User: The target is glycine cleavage system H protein from Bdellovibrionales: MGFHVPEDLYYTKEHEWAQVDENIVTVGLTEFAQDQLGEVVYVDLPEEGQKVTQGQTFGVVESVKAVSDLFAPVSGTVIEVNSSLLDDPSSLNDDPNNDGWLVRIEMDSEKELANLLRAPEYKKLISEK

The starting minibinder is: SEEAVARLAKDFIAYYEKKKNMTEEEFQEFLERSRAIFILLAASPELKEHQKELNRFVREKRNEYRRAQRAKAANQ

This is the structural model for those sequences.
């Protein structure tokens, strides 16, 4: 059984994806992560303007089975939060790579991208399970 | 019942809507109780609107709590 892992994204070991467009980074959960979680019932996201630090928690996702932390793929300032998740987190399960995005971060430095995984490395990570 | 769960969610919101300056212990209790209600709401598709309302409320209270904590840290 294979999960969709888009080639043009960056990934964390904690199963977040990051889409980079200039200095703006859109963050979400991978298809693998949403499958592990099961039905999401709540998501806790920061406010716009808040600072986040690469590798540290920025939010929480709660499913019927578990509570998991969300880890920032890059350091920066949150400039947008997905308001549709405030009302209905189901997009995290239904469309994790698109409608299920979490936050957008204006990153402090491109240098931190070197610490992230690309699709081949991420595929290897989830296959070793 | 679905009606009982919906009432529980409404009563929960009404009770915590008036709470200000929660201690860390009170806030953890709030989160724990909210999670129990989320699970009950998720069991019934007919309660989707109640789930959305609770989600928004809990998010607002979490943000309120975090802002209060940051204000305390800045004063120390």
């Amino acid at each position: 059984m294979g999960f969709h892992v888009p080639e043009d994204l960056y990934y964390t070991k904690e199963h977040e994806w990051a889409q980079v467009d200039e200095n703006i980074v859109t963050v979400g959960l991978t298809e693998f992560a949403q499958d592990q979680l099961g039905e999401v019932v709540y998501v806790d996201l920061p406010e716009e303007g808040q600072k986040v630090t690469q590798g540290q928690t920025f939010g929480v996702v709660e499913s019927v089975k578990a509570v998991s932390d969300l880890f920032a793929p890059v350091s920066g300032t949150v400039i947008e939060v997905n308001s549709s998740l405030l009302d209905d987190p189901s997009s995290l399960n239904d469309d994790p790579n698109n409608d299920g995005w979490l936050v957008r971060i204006e990153m402090d430095s491109e240098k931190e991208l070197a610490n992230l995984l690309r699709a081949p490395e991420y595929k290897k990570l989830i296959s070793e399970k | 019942s679905e009606e009982a769960v919906a009432r529980l969610a409404k009563d929960f919101i009404a009770y915590y809507e008036k709470k200000k300056n929660m201690t860390e212990e009170e806030f953890q209790e709030f989160l724990e109780r909210s999670r129990a209600i989320f699970i009950l709401l998720a069991a019934s598709p007919e309660l989707k609107e109640h789930q959305k309302e609770l989600n928004r409320f809990v998010r607002e209270k979490r943000n309120e709590y975090r802002r209060a904590q940051r204000a305390k840290a800045a004063n120390q």

Where do they meet?

Reply: Binder helices 2 and 3 cover the target's strand residues V41 and Y42, while binder arginines and a lysine pair with the surrounding acids D44, E47, E62, D87 and D88. All structures and outcomes here are computed, not measured.

User: Round 1 makes the substitutions Q51R and R56Q in helix 3. What happens?

Reply: They are expected to reduce affinity. In the parent, meaning the best design so far, Q51 grazes target V41 and R56 forms a salt bridge with target D87. Losing that charge pair may matter, but the variant cannot be placed reliably.

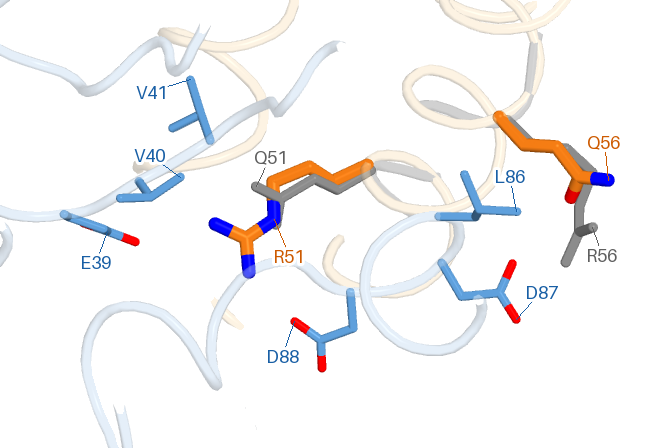
Q51R and R56Q overlaid on the parent's pose near target V41 and D87, with old side chains gray, new ones orange and target residues blue. Here and below, any dashes link polar atoms that lie close in one sampled model; some don't hold up in repeat predictions, and the text doesn't count them.

User: What about R67M, further along helix 3?

Reply: Predicted affinity falls. R67 lies against target E47 and pairs with its charge, which neutral methionine cannot do. That is a plausible cause, though the new binding position is uncertain.

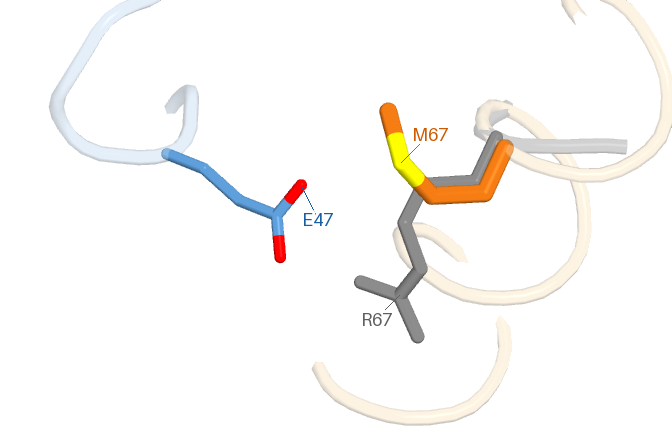
R67M overlaid on the parent's pose beside target E47.

User: And R35H in helix 2 with V58Y in helix 3?

Reply: This pair is expected to reduce affinity. R35 hydrogen-bonds to the target's S63 backbone and touches its V67, while V58 rests on target Y42. Histidine may be too short or tyrosine too bulky, but no dependable arrangement emerges.

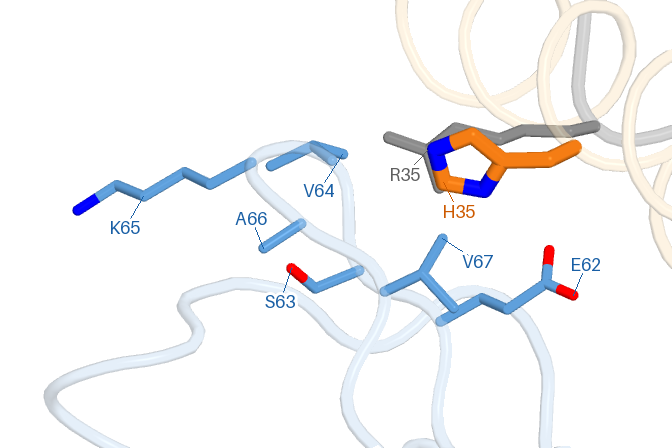
R35H near target S63 and V67.

User: How do F38G in helix 2 and R62S in helix 3 fare?

Reply: Weaker binding is predicted, with no settled placement. F38 covers target V41 and Y42, and R62 forms salt bridges with target D44 and E62. Either the missing ring or the missing charge could be responsible.

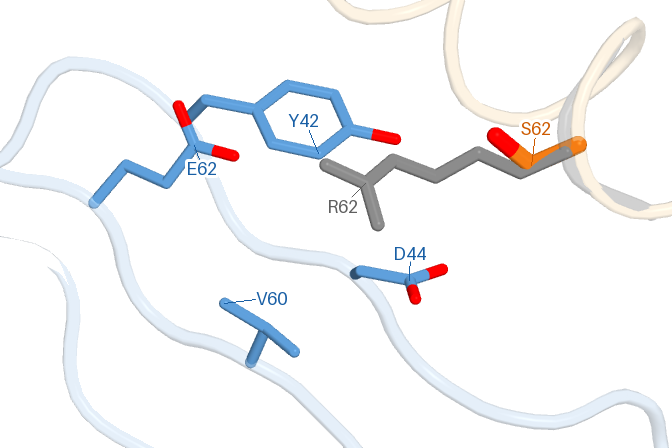
R62S overlaid on the parent's pose near target Y42, D44 and E62.

User: What does V58S do?

Reply: It is expected to enhance affinity greatly, and this variant becomes the parent. Serine still touches target Y42. Binder N55 gains contact with target D87 and binder R59 a salt bridge to it, while R62 keeps its bridge to target D44 but loses the packing. A smaller, polar side chain may let helix 3 settle more comfortably.

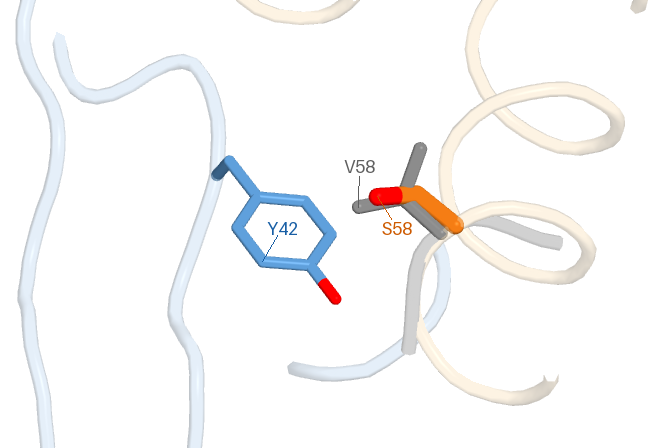
V58S beside target Y42.

User: Round 6 combines R35K and F38E. What follows?

Reply: Predicted affinity drops sharply, and the binder's position becomes unclear. The parent's R35 now also pairs with target E62. Lysine may not reproduce arginine's hydrogen bonds, and glutamate puts negative charge near that acid where a ring covered target V41 and Y42.

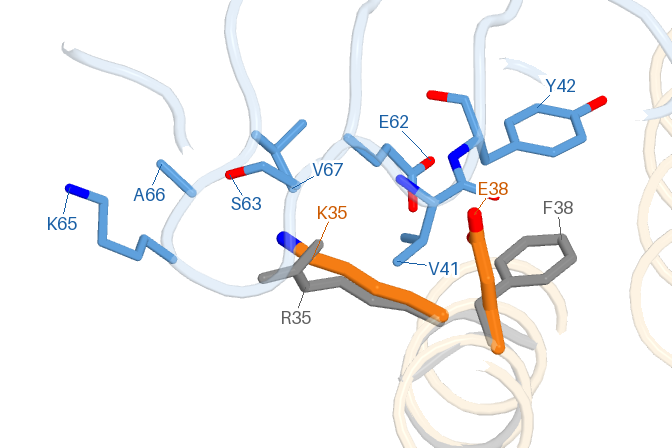
R35K and F38E overlaid on the parent's pose near target V41, Y42 and E62.

User: And R62S alone?

Reply: It is expected to reduce affinity greatly. No reliable complex emerges, but short, neutral serine probably cannot replace an arginine that lies on target Y42 while bridging its D44 and E62.

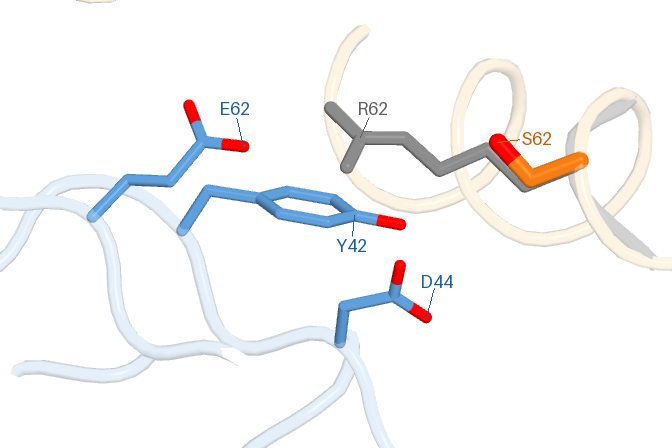
R62S overlaid on the parent's pose beside target Y42, D44 and E62.

User: What about R59Q in helix 3?

Reply: It is expected to enhance affinity and is carried forward. Glutamine keeps the backbone hydrogen bond to target Y42 and the contact with target L86. It trades arginine's bonds to the target's D87 and L86 backbone for hydrogen bonds to its D44 and L45 backbone, which may suit this spot better. Binder A42 also gains contact with target V41.

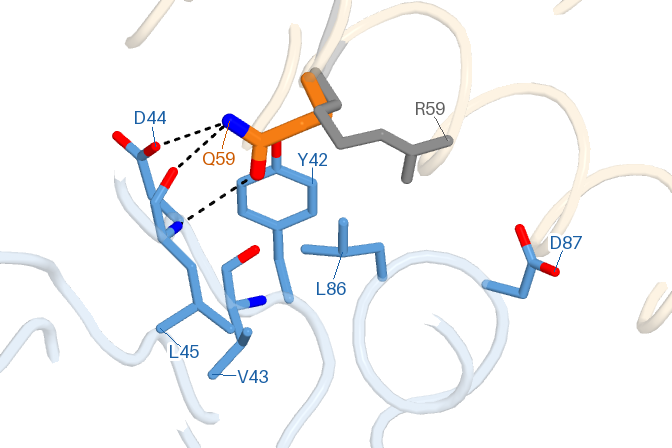
R59Q among target D44, L45, L86 and D87.

User: How does A42L in helix 2 compare?

Reply: A large loss of affinity is predicted. Alanine sits against target V41, so leucine may crowd it, although the variant's geometry is unresolved.

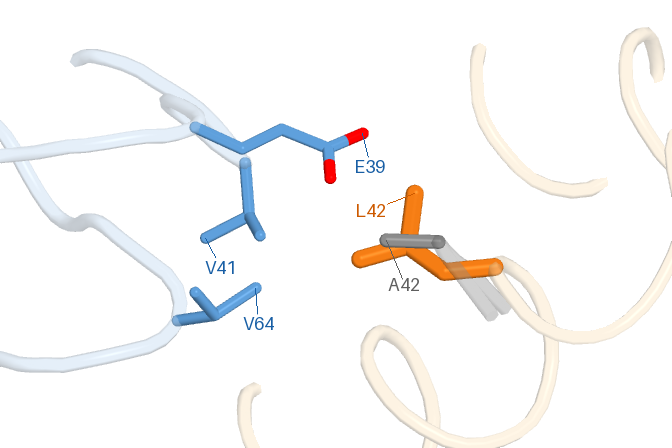
A42L near target E39, V41 and V64.

User: And F38M?

Reply: This substitution is expected to reduce affinity. Methionine still touches target V41 and Y42. Binder N55 gains a hydrogen bond to the V41 backbone, but binder A42 loses its contact there. A flexible chain may cover this patch less well unless it offers something extra.

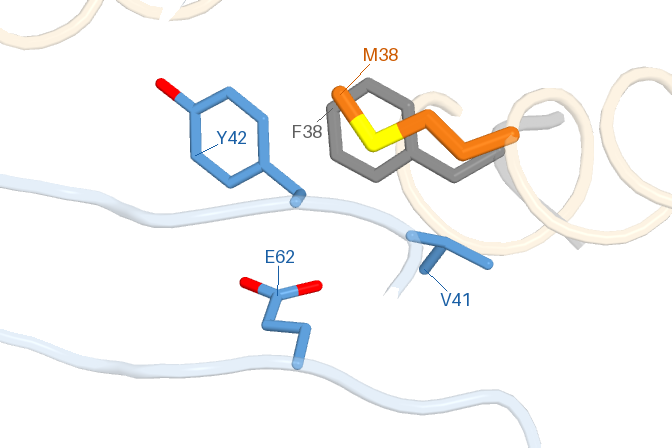
F38M beside target V41 and Y42.

User: What if F38H comes with R66M in helix 3?

Reply: Modelled affinity falls steeply. Histidine retains contact with target V41 and Y42, but methionine gives up R66's salt bridge to target D44 and finds no stable partner. Binder R35 also loses its bridge to target E62. Weaker charge pairing is a likely contributor, though neither substitution is isolated.

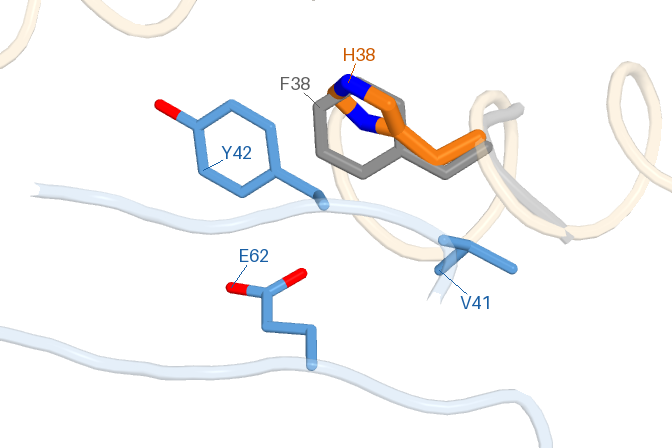
F38H near target V41, Y42 and E62.

User: Round 12 is Q59Y. What happens?

Reply: Affinity is expected to stay about level, so the parent keeps Q59. Tyrosine hydrogen-bonds to the target backbone at L45 and P46 and lies against its L45 and L86, but lacks glutamine's bond to target D44. These changes may cancel.

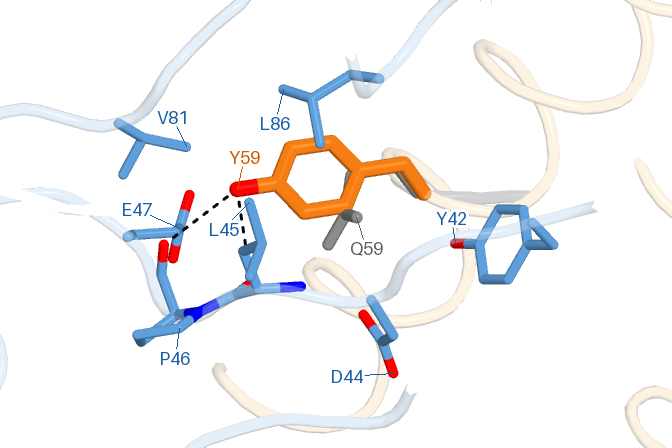
Q59Y among target D44, L45, P46 and L86.

User: And I39F in helix 2?

Reply: It is expected to reduce affinity substantially. Isoleucine only brushes target V64, whereas phenylalanine rests against it. However, binder R35 loses its hydrogen bond to target S63, and binder F38 loses contact with target V41. The larger ring may displace its neighbours.

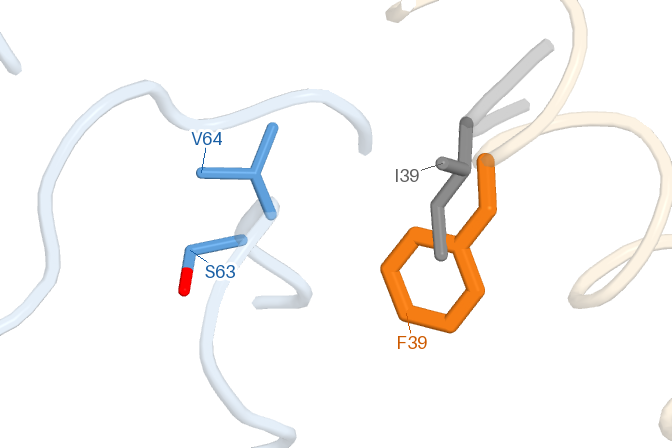
I39F beside target S63 and V64.

User: What about R35K with A42L?

Reply: Much weaker binding is predicted, without a trustworthy placement. The parent's R35 engages target E62, S63 and V67, and its A42 meets target V41. A42L alone is already very costly, so lysine's share is unknown.

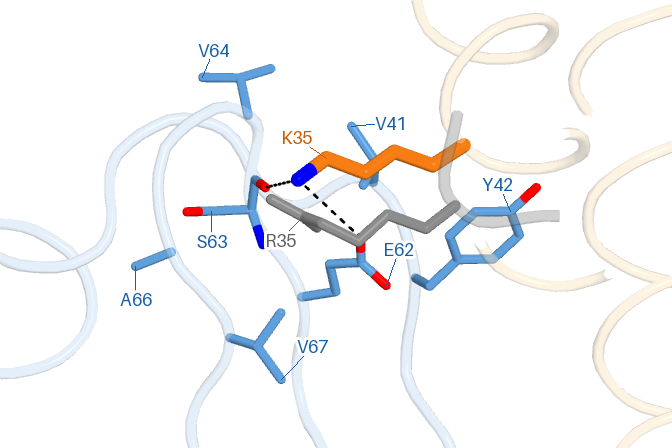
R35K near target E62, S63 and V67.

User: How does N55R in helix 3 fare?

Reply: Predicted affinity is essentially unchanged, and N55 stays. Asparagine touches target Y42 and hydrogen-bonds to the target's D87 backbone. Arginine keeps these and reaches target V41, L86 and P89, while binder A42 loses its contact. The contacts do not clearly explain why that wider reach brings no gain.

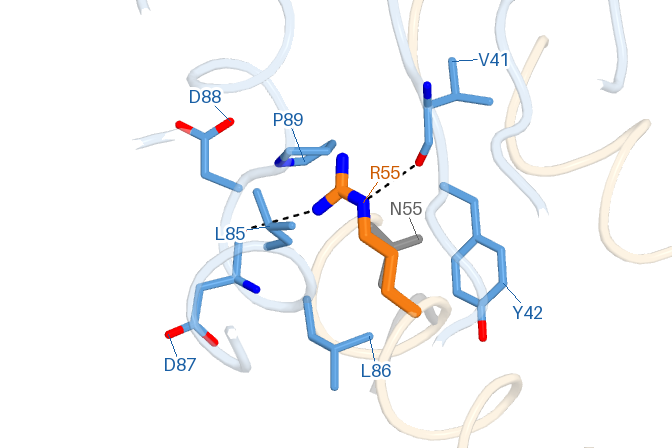
N55R among target V41, Y42, L86, D87 and P89.

User: And Q59L?

Reply: This is expected to reduce affinity severely, leaving the binding position uncertain. Arginine, glutamine and tyrosine here all hydrogen-bond to the target backbone through their side chains. Leucine cannot, which may leave polar target groups unsatisfied.

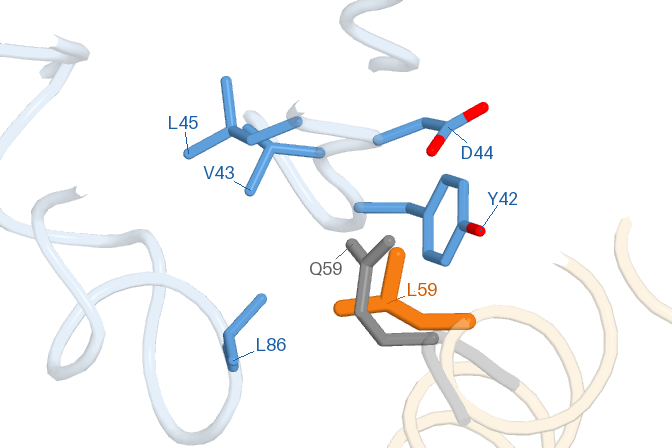
Q59L near target D44, L45 and L86.

User: What comes of F38Y with K52E in helix 3?

Reply: A steep decline in affinity is predicted, with no well-defined complex. F38 covers target V41 and Y42, and K52 skims target D87 and D88. Glutamate may repel those acids, or tyrosine's added hydroxyl may fit poorly.

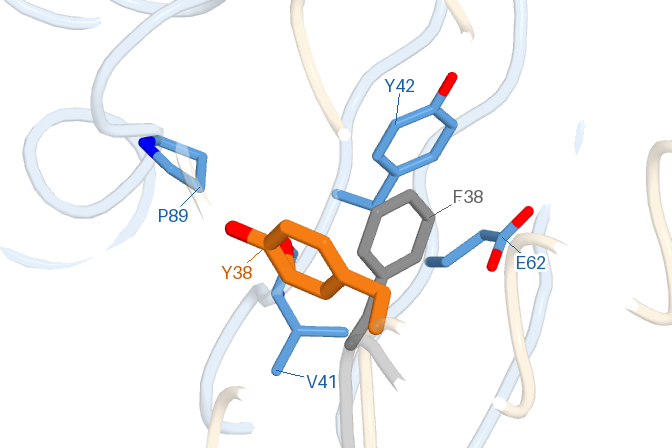
F38Y beside target V41, Y42 and E62.

User: And V5I in helix 1 with F38R?

Reply: Together they are expected to enhance affinity, and both are kept. Arginine preserves the packing against target V41 and Y42 and adds a salt bridge to target E62. Binder N55 gains a hydrogen bond to the V41 backbone, while binder A42 loses contact. The new bridge is a plausible cause, since neither V5 nor I5 steadily touches the target, but an indirect contribution from V5I remains possible.

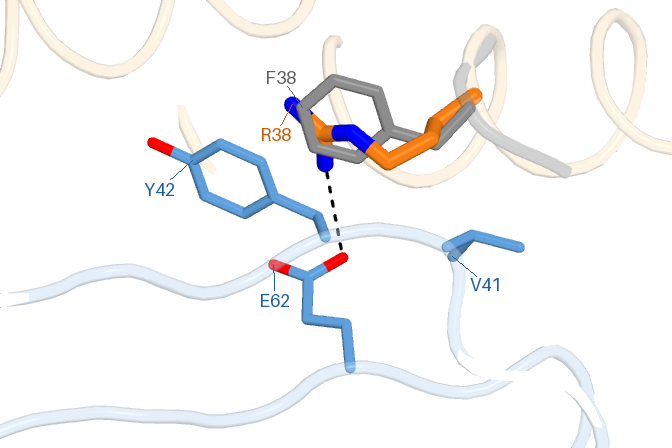
F38R beside target V41, Y42 and E62.

User: Which design comes out best overall?

Reply: The one carrying V5I, F38R, V58S and R59Q, which has a confidently modelled interface and is predicted to bind far better than the start: SEEAIARLAKDFIAYYEKKKNMTEEEFQEFLERSRAIRILLAASPELKEHQKELNRFSQEKRNEYRRAQRAKAANQ

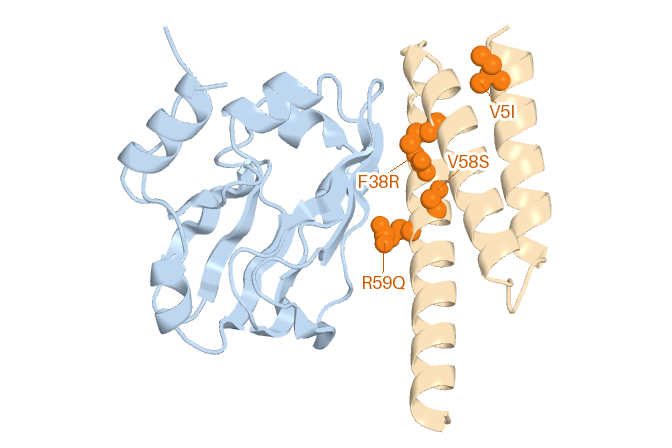
The final complex, with the target pale blue, the binder pale orange and the side chains changed by V5I, F38R, V58S and R59Q as orange spheres.

User: What does this target want from a binder?

Reply: The predictions favor covering target V41 and Y42 while matching the surrounding acids with positive charge. Binder R35, R38 and R62 converge on target E62, R62 and R66 pair with target D44, and R67 and R70 with target E47. Binder R56 and K48 meet target D87 and D88. Single substitutions support R62 and R67 most directly.

At the centre, they favor small, polar serine at binder position 58 and a side chain that can hydrogen-bond, such as glutamine or tyrosine, at 59. Position 38 suits phenylalanine or, alongside I5, an arginine that both packs and pairs with an acid.

They disfavor removing the charge at 62 or 67, placing leucine at 59, and adding bulk at 39 or 42, where a larger side chain may disturb more than it adds.